Mutating a nanobody against a Hungatella helix-turn-helix protein

The target, a DNA-binding helix-turn-helix protein from Hungatella: MGKNRIYSLRRQKKIPQALLGDLLGVSQQTVSKIESQPIPDISSELLCRIADYFGVTADYLMERSEQSCDFNFADMDPREIGECLTPADKKMWLEMGIRLAGNEFMAKHKKKSGK

The starting binder, a 126-residue nanobody: QVQLVESGGGLVQPGGSLRLSCAASGSILSLYSTGWYRQAPGKQRELVAHINQDGRVFYADSVKGRFTISRDNAKNTVYLQMNSLKPEDTAVYYCNEFSYPDDDDDDGDDDYKTSWGQGTQVTVSS

Structure prediction before any mutation:
């Protein structure tokens, strides 16, 4: 009985179940039930409302995609990618970018140790 | 103590506009979920608009396109701009904050606090 992605997003954003219930027009107990379902049994209207509120896709909420954002790679701005990441993943993403930029610098300047 | 003070209510004709303000003390509104509820006579209190800590907004269907919520972090104040007002918008409007400690339990519901303002009356009548 794992918790679904609605639960994970709500906890990440520090939103009480009571508030999410008010956003959805349902009781806190109904939110708790929705969050415990492996695939949420909710209307498409509620699904879209939740997706819009958390800034993720409906496919992500329904576990049909691992991408929380709708990436159009031809037009995607790197700043938009950062906005779709969890805080932990954003940190990893930035650390990787810094490392690659450092590697490019080292490759261009080819420091040699005379050892 | 968190204190929420609403202002800007009043009597207005249909089609008119009002701007509600909610000034907070004892809390930093940008750290929490803040919004507006309303309660008309004989009805349950309903969520009107909400802004979370990262700036995402929600509007009830009945007010979409007419109302705009915003936050001024420097003034620690949340606003509700109400345009194209209808008699159905007549209610007492309450500012509300859900505060939530950094350390969570598994459910997250037992540790949050709810703060309410005293309410401001909005009356839309010809």
């Amino acid at each position: 009985m794992g918790k679904n992605r609605i639960y994970s997003l709500r906890r990440q954003k520090k939103i009480p179940q009571a508030l999410l219930g008010d956003l959805l027009g349902v009781s806190q107990q109904t939110v708790s039930k929705i969050e415990s379902q492996p695939i949420p049994d909710i209307s498409s209207e509620l699904l879209c409302r939740i997706a819009d509120y958390f800034g993720v896709t409906a496919d992500y909420l329904m576990e049909r995609s691992e991408q929380s954002c709708d990436f159009n790679f031809a037009d995607m701005d790197p700043r938009e990618i950062g906005e779709c990441l969890t805080p932990a993943d954003k940190k990893m993403w930035l650390e990787m970018g810094i490392r690659l930029a450092g590697n490019e610098f080292m490759a261009k300047h080819k420091k040699k140790s005379g050892k | 103590q968190v204190q929420l003070v609403e202002s800007g209510g009043g009597l207005v004709q249909p089609g008119g506009s009002l701007r509600l303000s909610c000034a907070a003390s004892g809390s930093i509104l940008s750290l929490y979920s803040t919004g507006w509820y309303r309660q008309a006579p004989g009805k349950q209190r309903e969520l009107v608009a909400h802004i979370n800590q990262d700036g995402r907004v929600f509007y009830a269907d009945s007010v979409k396109g007419r109302f705009t919520i915003s936050r001024d972090n420097a003034k620690n104040t949340v606003y509700l701009q109400m345009n194209s007002l209808k008699p159905e918008d007549t209610a007492v409007y309450y500012c509300n904050e859900f505060s939530y400690p950094d350390d969570d339990d598994d459910d997250g519901d037992d540790d949050y606090k709810t703060s309410w303002g005293q309410g401001t009356q909005v009356t839309v009548s010809s």

The site on the target combines a basic stretch (Arg10, Arg11, Lys13, Lys14) with a largely nonpolar patch (Ile15, Pro16, Ala18, Leu19, Leu23, Tyr53), alongside Gln17 and Asp22. Lys14 through Pro16 lie in a loop, and the rest in helices.

All structures and binding outcomes here come from computation, not measurement. Numbering is sequential along each chain and follows no antibody scheme. Mutations are always in the binder, and each trial starts from the parent, the best design so far.

1. Is the interaction likely to be reinforced by isoleucine in place of Ser33 (CDR1), which grazes target Ile15 and Leu19, and glutamate in place of Asp106 (CDR3), which grazes target Arg11? No, it is likely left about as is, and the parent stays. Ile33 rests on target Leu19 and Glu106 makes a backbone hydrogen bond to target Arg11, but binder Tyr112 leaves target Ala18, perhaps offsetting these gains.

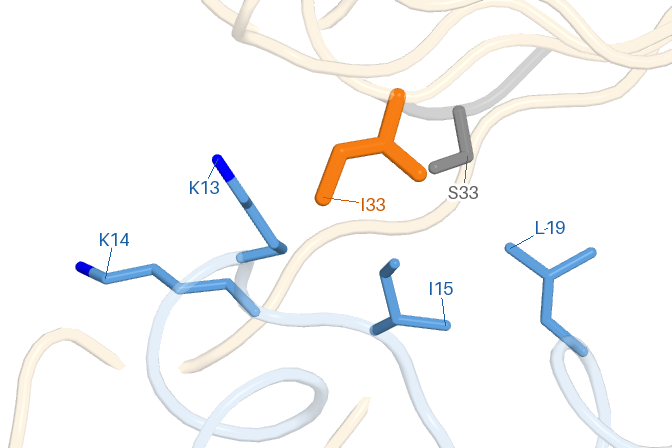
Isoleucine (orange) in place of Ser33 (gray), with target Lys13, Lys14, Ile15 and Leu19 (blue). Dashes in these pictures mark polar contacts in a single prediction; the discussion ignores those that don't recur across predictions.

2. What is the impact of threonine in place of Asp105 and glycine in place of Asp106, two CDR3 residues that only brush target Arg11? Predicted binding strength is essentially unaffected, and neither is kept. Neither new residue holds a contact, suggesting that these aspartates contribute little in this parent.

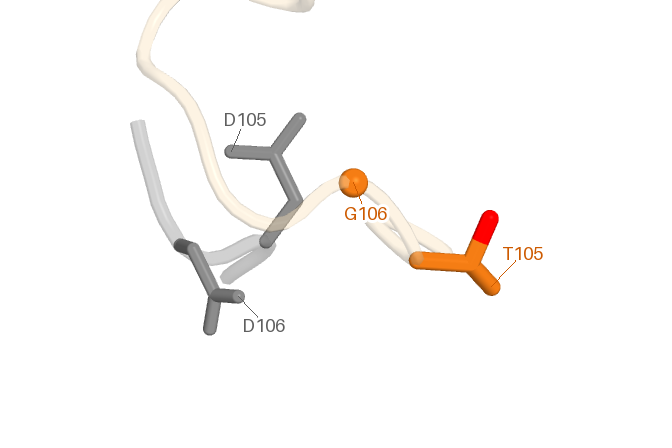
Threonine and glycine in place of Asp105 and Asp106, with the old binder laid onto the new pose.

3. In CDR2, Arg56 lies against target Phe54, and Phe58 against target Leu23, Arg49 and Tyr53. Do phenylalanine in place of Arg56 and aspartate in place of Phe58 tighten or loosen the modelled complex? They loosen it and are dropped. The variant cannot be placed reliably, though a charged aspartate would plausibly suit the nonpolar patch poorly.

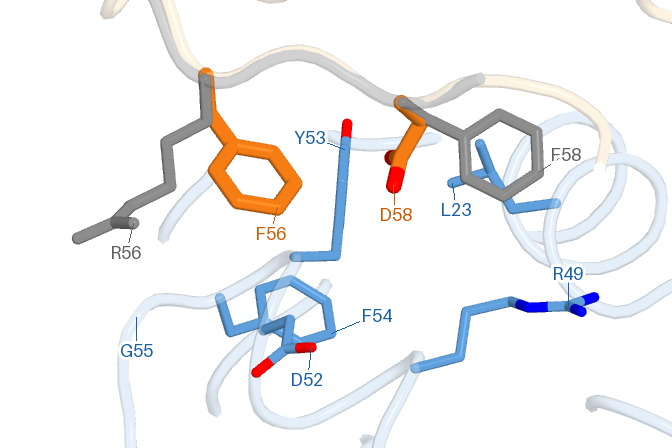
Phenylalanine and aspartate in place of Arg56 and Phe58, laid onto the parent's pose, with target Leu23, Arg49, Tyr53 and Phe54.

4. In CDR3, Phe98 covers target Pro16 and Leu19, and Asp104 forms a salt bridge with target Lys14. Are tyrosine in place of Phe98 and tryptophan in place of Asp104 bad news for predicted binding? No, neither good nor bad, so the parent stays. Tyr98 keeps the same packing, while Trp104 lies against target Arg11 and Lys14 and hydrogen-bonds to the Arg11 backbone. These additions may just balance the lost salt bridges from binder Asp104 to target Lys14 and binder Asp61 to target Arg49.

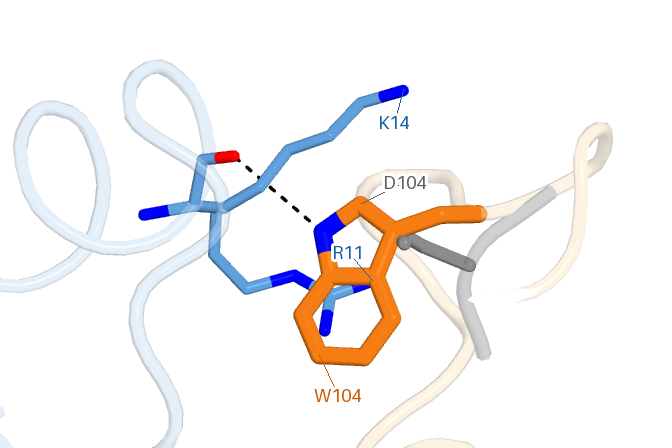
Tryptophan in place of Asp104, with target Arg11 and Lys14.

5. In CDR2, Asp54 pairs with the charge of target Lys13, and Phe58 meets target Leu23, Arg49 and Tyr53. How does a variant with arginine in place of Asp54 and leucine in place of Phe58 fare against the parent? It is predicted to fare worse and is discarded. Its position is uncertain, but arginine could repel target Lys13, and leucine offers less surface than a ring.

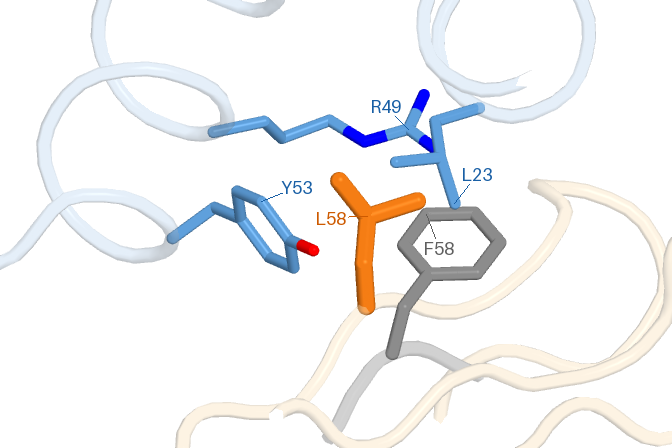
Leucine in place of Phe58, with target Leu23, Arg49 and Tyr53.

6. In CDR2, His50 nestles against target Leu19, Leu23 and Tyr53 and hydrogen-bonds to that tyrosine, which Asn52 only skims. Do lysine in place of His50 and glutamine in place of Asn52 reduce the binder's hold? Yes, the predicted hold is reduced, and the parent stays. No dependable structure emerges, though burying lysine's charge among leucines may be costly.

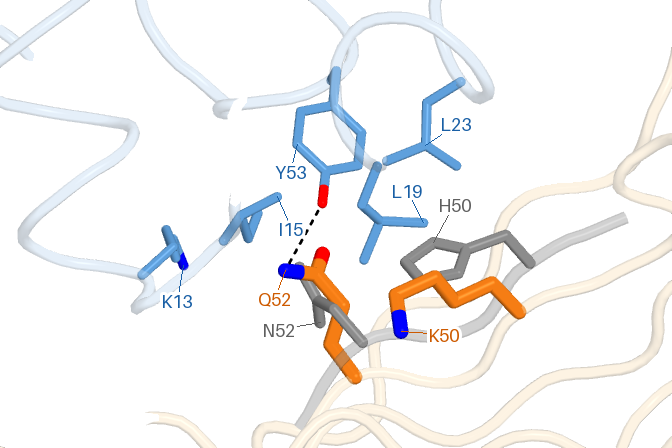
Lysine and glutamine in place of His50 and Asn52, with target Lys13, Ile15, Leu19, Leu23 and Tyr53.

7. Is the interaction likely to be reinforced by leucine in place of Val57 (CDR2), which has no lasting contact, and tryptophan in place of Phe98 (CDR3), which covers target Pro16 and Leu19? Yes, it is likely reinforced, and this becomes the parent. Trp98 extends that cover to target Ala18, Leu57 grazes target Tyr53, and binder Tyr100 reaches target Ile15. Binder His50 and Asp61 lose target Tyr53 and Arg49, respectively. The larger ring probably fills the patch better than phenylalanine or tyrosine, though Leu57 may share the credit.

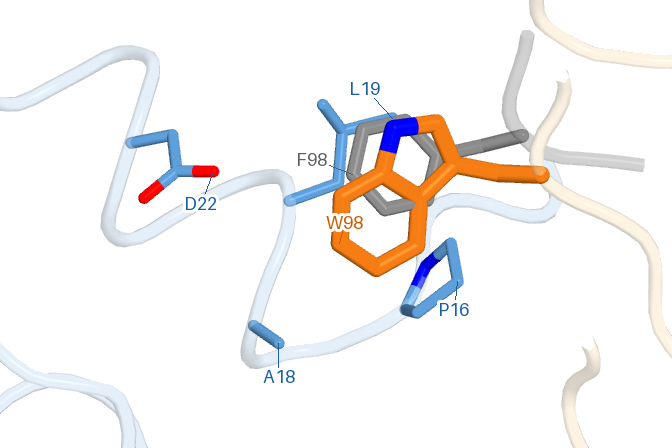
Tryptophan in place of Phe98, with target Pro16, Ala18, Leu19 and Asp22.

8. What is the impact of leucine in place of Phe58, now against target Leu23 and Tyr53, and asparagine in place of Thr114 (CDR3), which has no stable contact? Predicted binding strength decreases sharply, and both are dropped. With no trustworthy arrangement to inspect, lost aromatic packing is only a plausible cause, and Asn114 may also matter.

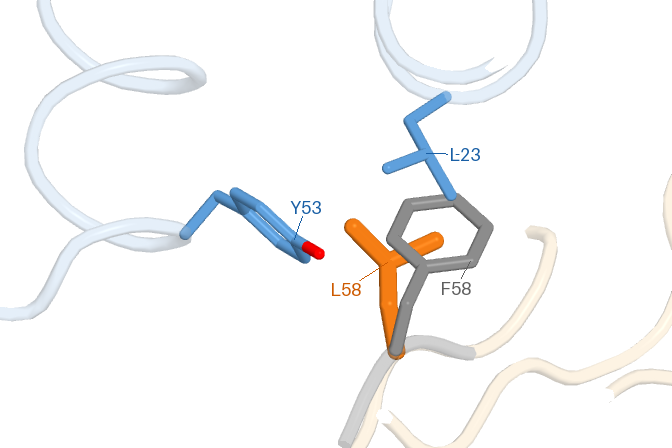
Leucine in place of Phe58, with target Leu23 and Tyr53.

9. Binder Arg56 now touches target Tyr53 and Phe54 and hydrogen-bonds to the Tyr53 backbone, but sits near the like charge of target Lys13. Gly108 (CDR3) skims target Arg11. Do serine in place of Arg56 and aspartate in place of Gly108 tighten or loosen the modelled complex? They tighten it, and both are carried forward. Ser56 still touches target Tyr53 and hydrogen-bonds to target Lys13, while Asp108 finds no regular partner. Trading repulsion for a hydrogen bond may explain the gain, although neither mutation is tested alone.

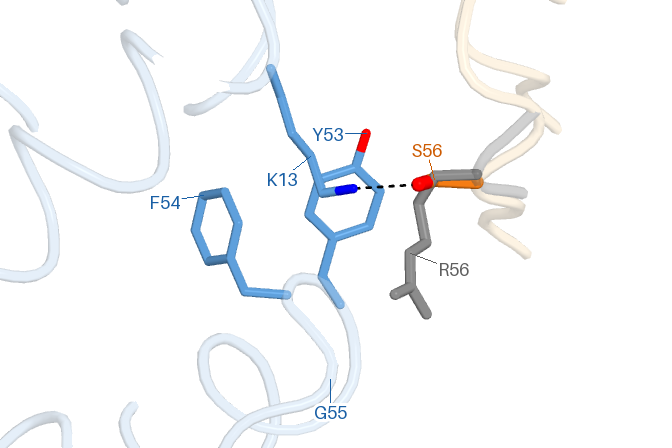
Serine in place of Arg56, with target Lys13, Tyr53, Phe54 and Gly55.

10. In CDR3, Asp106 now lacks a lasting contact, while Asp107 hydrogen-bonds to target Tyr7 and forms a salt bridge with target Arg11. Are prolines in place of both bad news for predicted binding? No, they are good news, and the variant becomes the parent. Both make backbone hydrogen bonds to target Arg11, and Pro106 also leans on it. Binder Asp105 and Asp108 gain salt bridges with target Lys14 and Arg11, respectively, and binder Asp109 bonds to the backbone of target Gln17. Prolines restrict backbone motion, so they may hold the loop with its remaining acids facing the basic stretch.

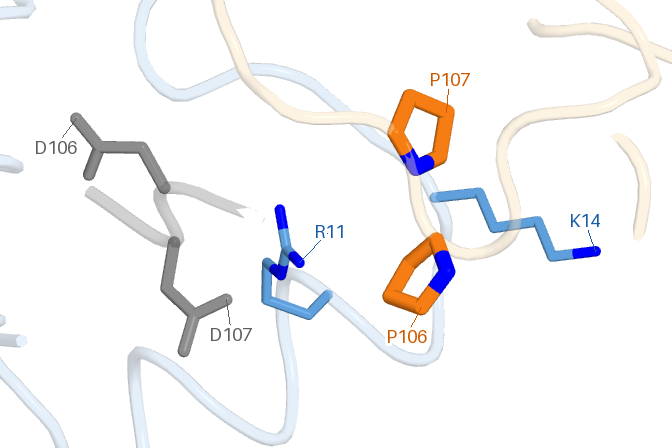
Prolines in place of Asp106 and Asp107, with target Arg11 and Lys14 and the old binder laid onto the new pose.

11. Gln53 (CDR2) brushes target Lys13 and Lys14. Tyr112 (CDR3) lies along target Lys14, Ile15 and Pro16, hydrogen-bonding to the backbone of the first two. How does a variant with proline in place of Gln53 and methionine in place of Tyr112 fare? It is predicted to fare far worse, and the parent stays. Pro53 holds no contact, Met112 retains only target Pro16, and binder Asn52 trades its bond to the target Lys13 backbone for one to target Tyr53. A lost grip on the target's backbone is a likely cause.

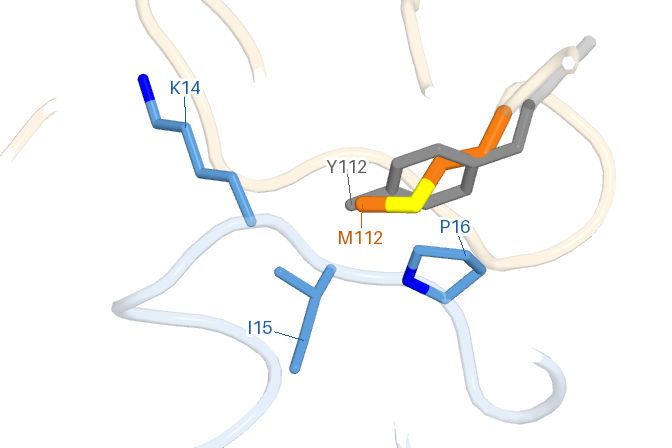
Methionine in place of Tyr112, with target Lys14, Ile15 and Pro16.

12. Is the hold reduced by leucine in place of Phe58, now resting on target Leu23, and methionine in place of Tyr112, which grips the target loop? Yes, the predicted hold is greatly reduced, and neither is kept. The binder shifts, with Leu58 on target Leu19 and Tyr53 and Met112 on target Pro16 alone. Binder Asp54 and Ser56 lose their bonds to target Lys13, suggesting that the two rings help keep the interface aligned.

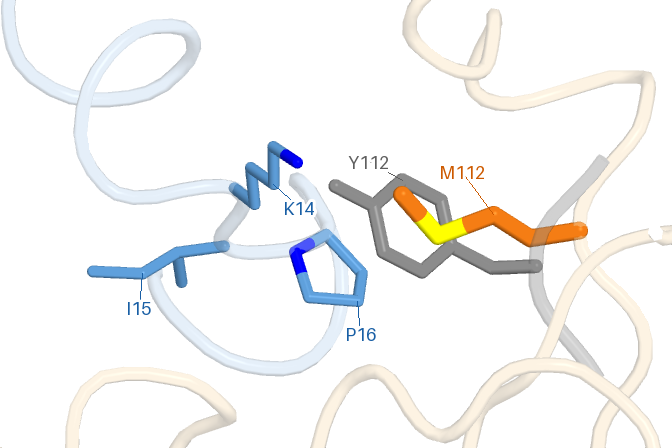
Methionine in place of Tyr112, beside target Lys14, Ile15 and Pro16.

13. Is the interaction likely to be reinforced by proline in place of Gln53, which skims target Lys13 and Lys14, and leucine in place of Phe58, which meets target Leu23? No, it is likely undermined, and both are dropped. Pro53 touches target Lys14 and Leu58 touches target Leu19 and Leu23, but binder Asn52 and Ser56 lose their hydrogen bonds to target Lys13. The added packing apparently cannot replace them.

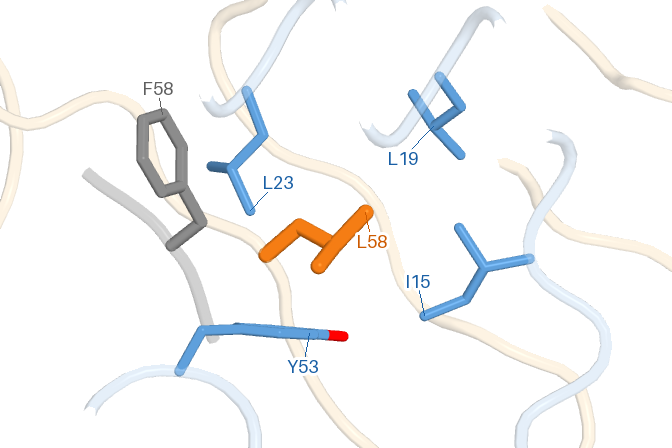
Leucine in place of Phe58, with target Ile15, Leu19, Leu23 and Tyr53.

14. In CDR3, Asp105 forms a salt bridge with target Lys14, and Asp109 forms one with target Arg10 while bonding to the target Gln17 backbone. What is the impact of tyrosine in place of each? Predicted binding strength decreases, and the parent stays. Tyr105 finds no steady partner, Tyr109 merely rests on target Gln17, and binder Pro106, Pro107 and Asp108 lose their bonds to target Arg11. Neutral rings seem poor substitutes for acids paired with the basic stretch.

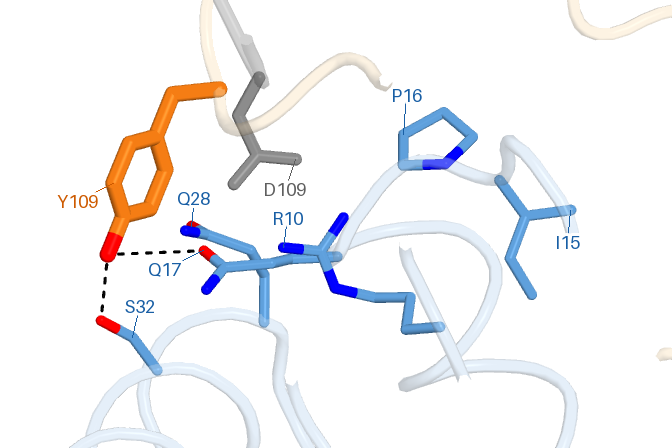
Tyrosine in place of Asp109, with target Arg10, Ile15, Pro16 and Gln17.

15. Do tryptophan in place of Asp105, the partner of target Lys14, and leucine in place of Tyr112, which bonds to the target loop, tighten or loosen the modelled complex? They loosen it and are discarded. Trp105 lies on target Arg11, which loses its salt bridge with binder Asp108, and Leu112 reaches only target Pro16. Both mutations exchange polar bonds for packing alone, so either could be responsible.

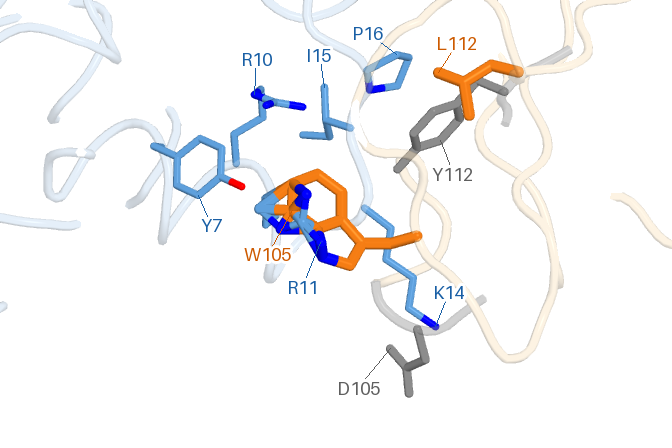
Tryptophan and leucine in place of Asp105 and Tyr112, with target Arg11, Lys14, Ile15 and Pro16.

The best design comes from trial 10 and carries Ser56, Leu57, Trp98, Pro106, Pro107 and Asp108. It is predicted to bind far better than the start, with moderate confidence in its interface.

Its sequence: QVQLVESGGGLVQPGGSLRLSCAASGSILSLYSTGWYRQAPGKQRELVAHINQDGSLFYADSVKGRFTISRDNAKNTVYLQMNSLKPEDTAVYYCNEWSYPDDDDPPDDDDYKTSWGQGTQVTVSS

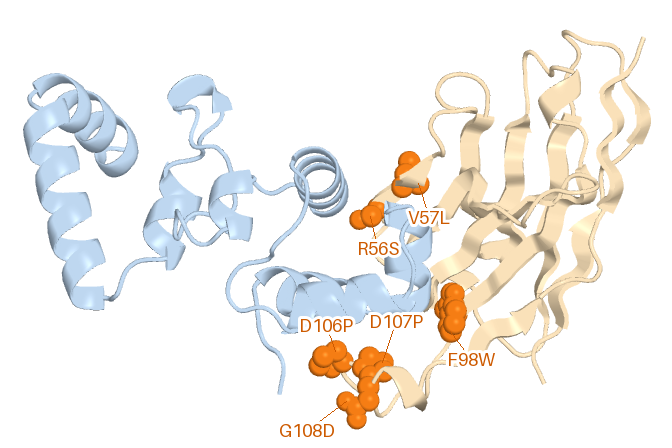
The final complex, with the target pale blue, the binder pale orange and the side chains that differ from the start as orange spheres.

Over the target's nonpolar patch, the predictions favor rings: binder Trp98 on target Pro16, Ala18 and Leu19, and binder His50 and Phe58 at target Leu23. Framework Tyr37 and Leu47 meet target Asp22 but are never varied. Binder position 112 appears to need a side chain like tyrosine, able both to pack along the target loop and to hydrogen-bond to its backbone.

Along the basic stretch, they favor acidic and small polar partners: binder Asn52, Asp54 and Ser56 for target Lys13, and binder Asp105, Asp108 and Asp109, flanking two prolines, for target Lys14, Arg11 and Arg10. They argue against positive charge at binder positions 50, 54 and 56, removing the rings at 58 and 112, and replacing the salt-bridging acids at 105 and 109 with aromatics. Because the mutations come in pairs, each single-position preference remains an inference.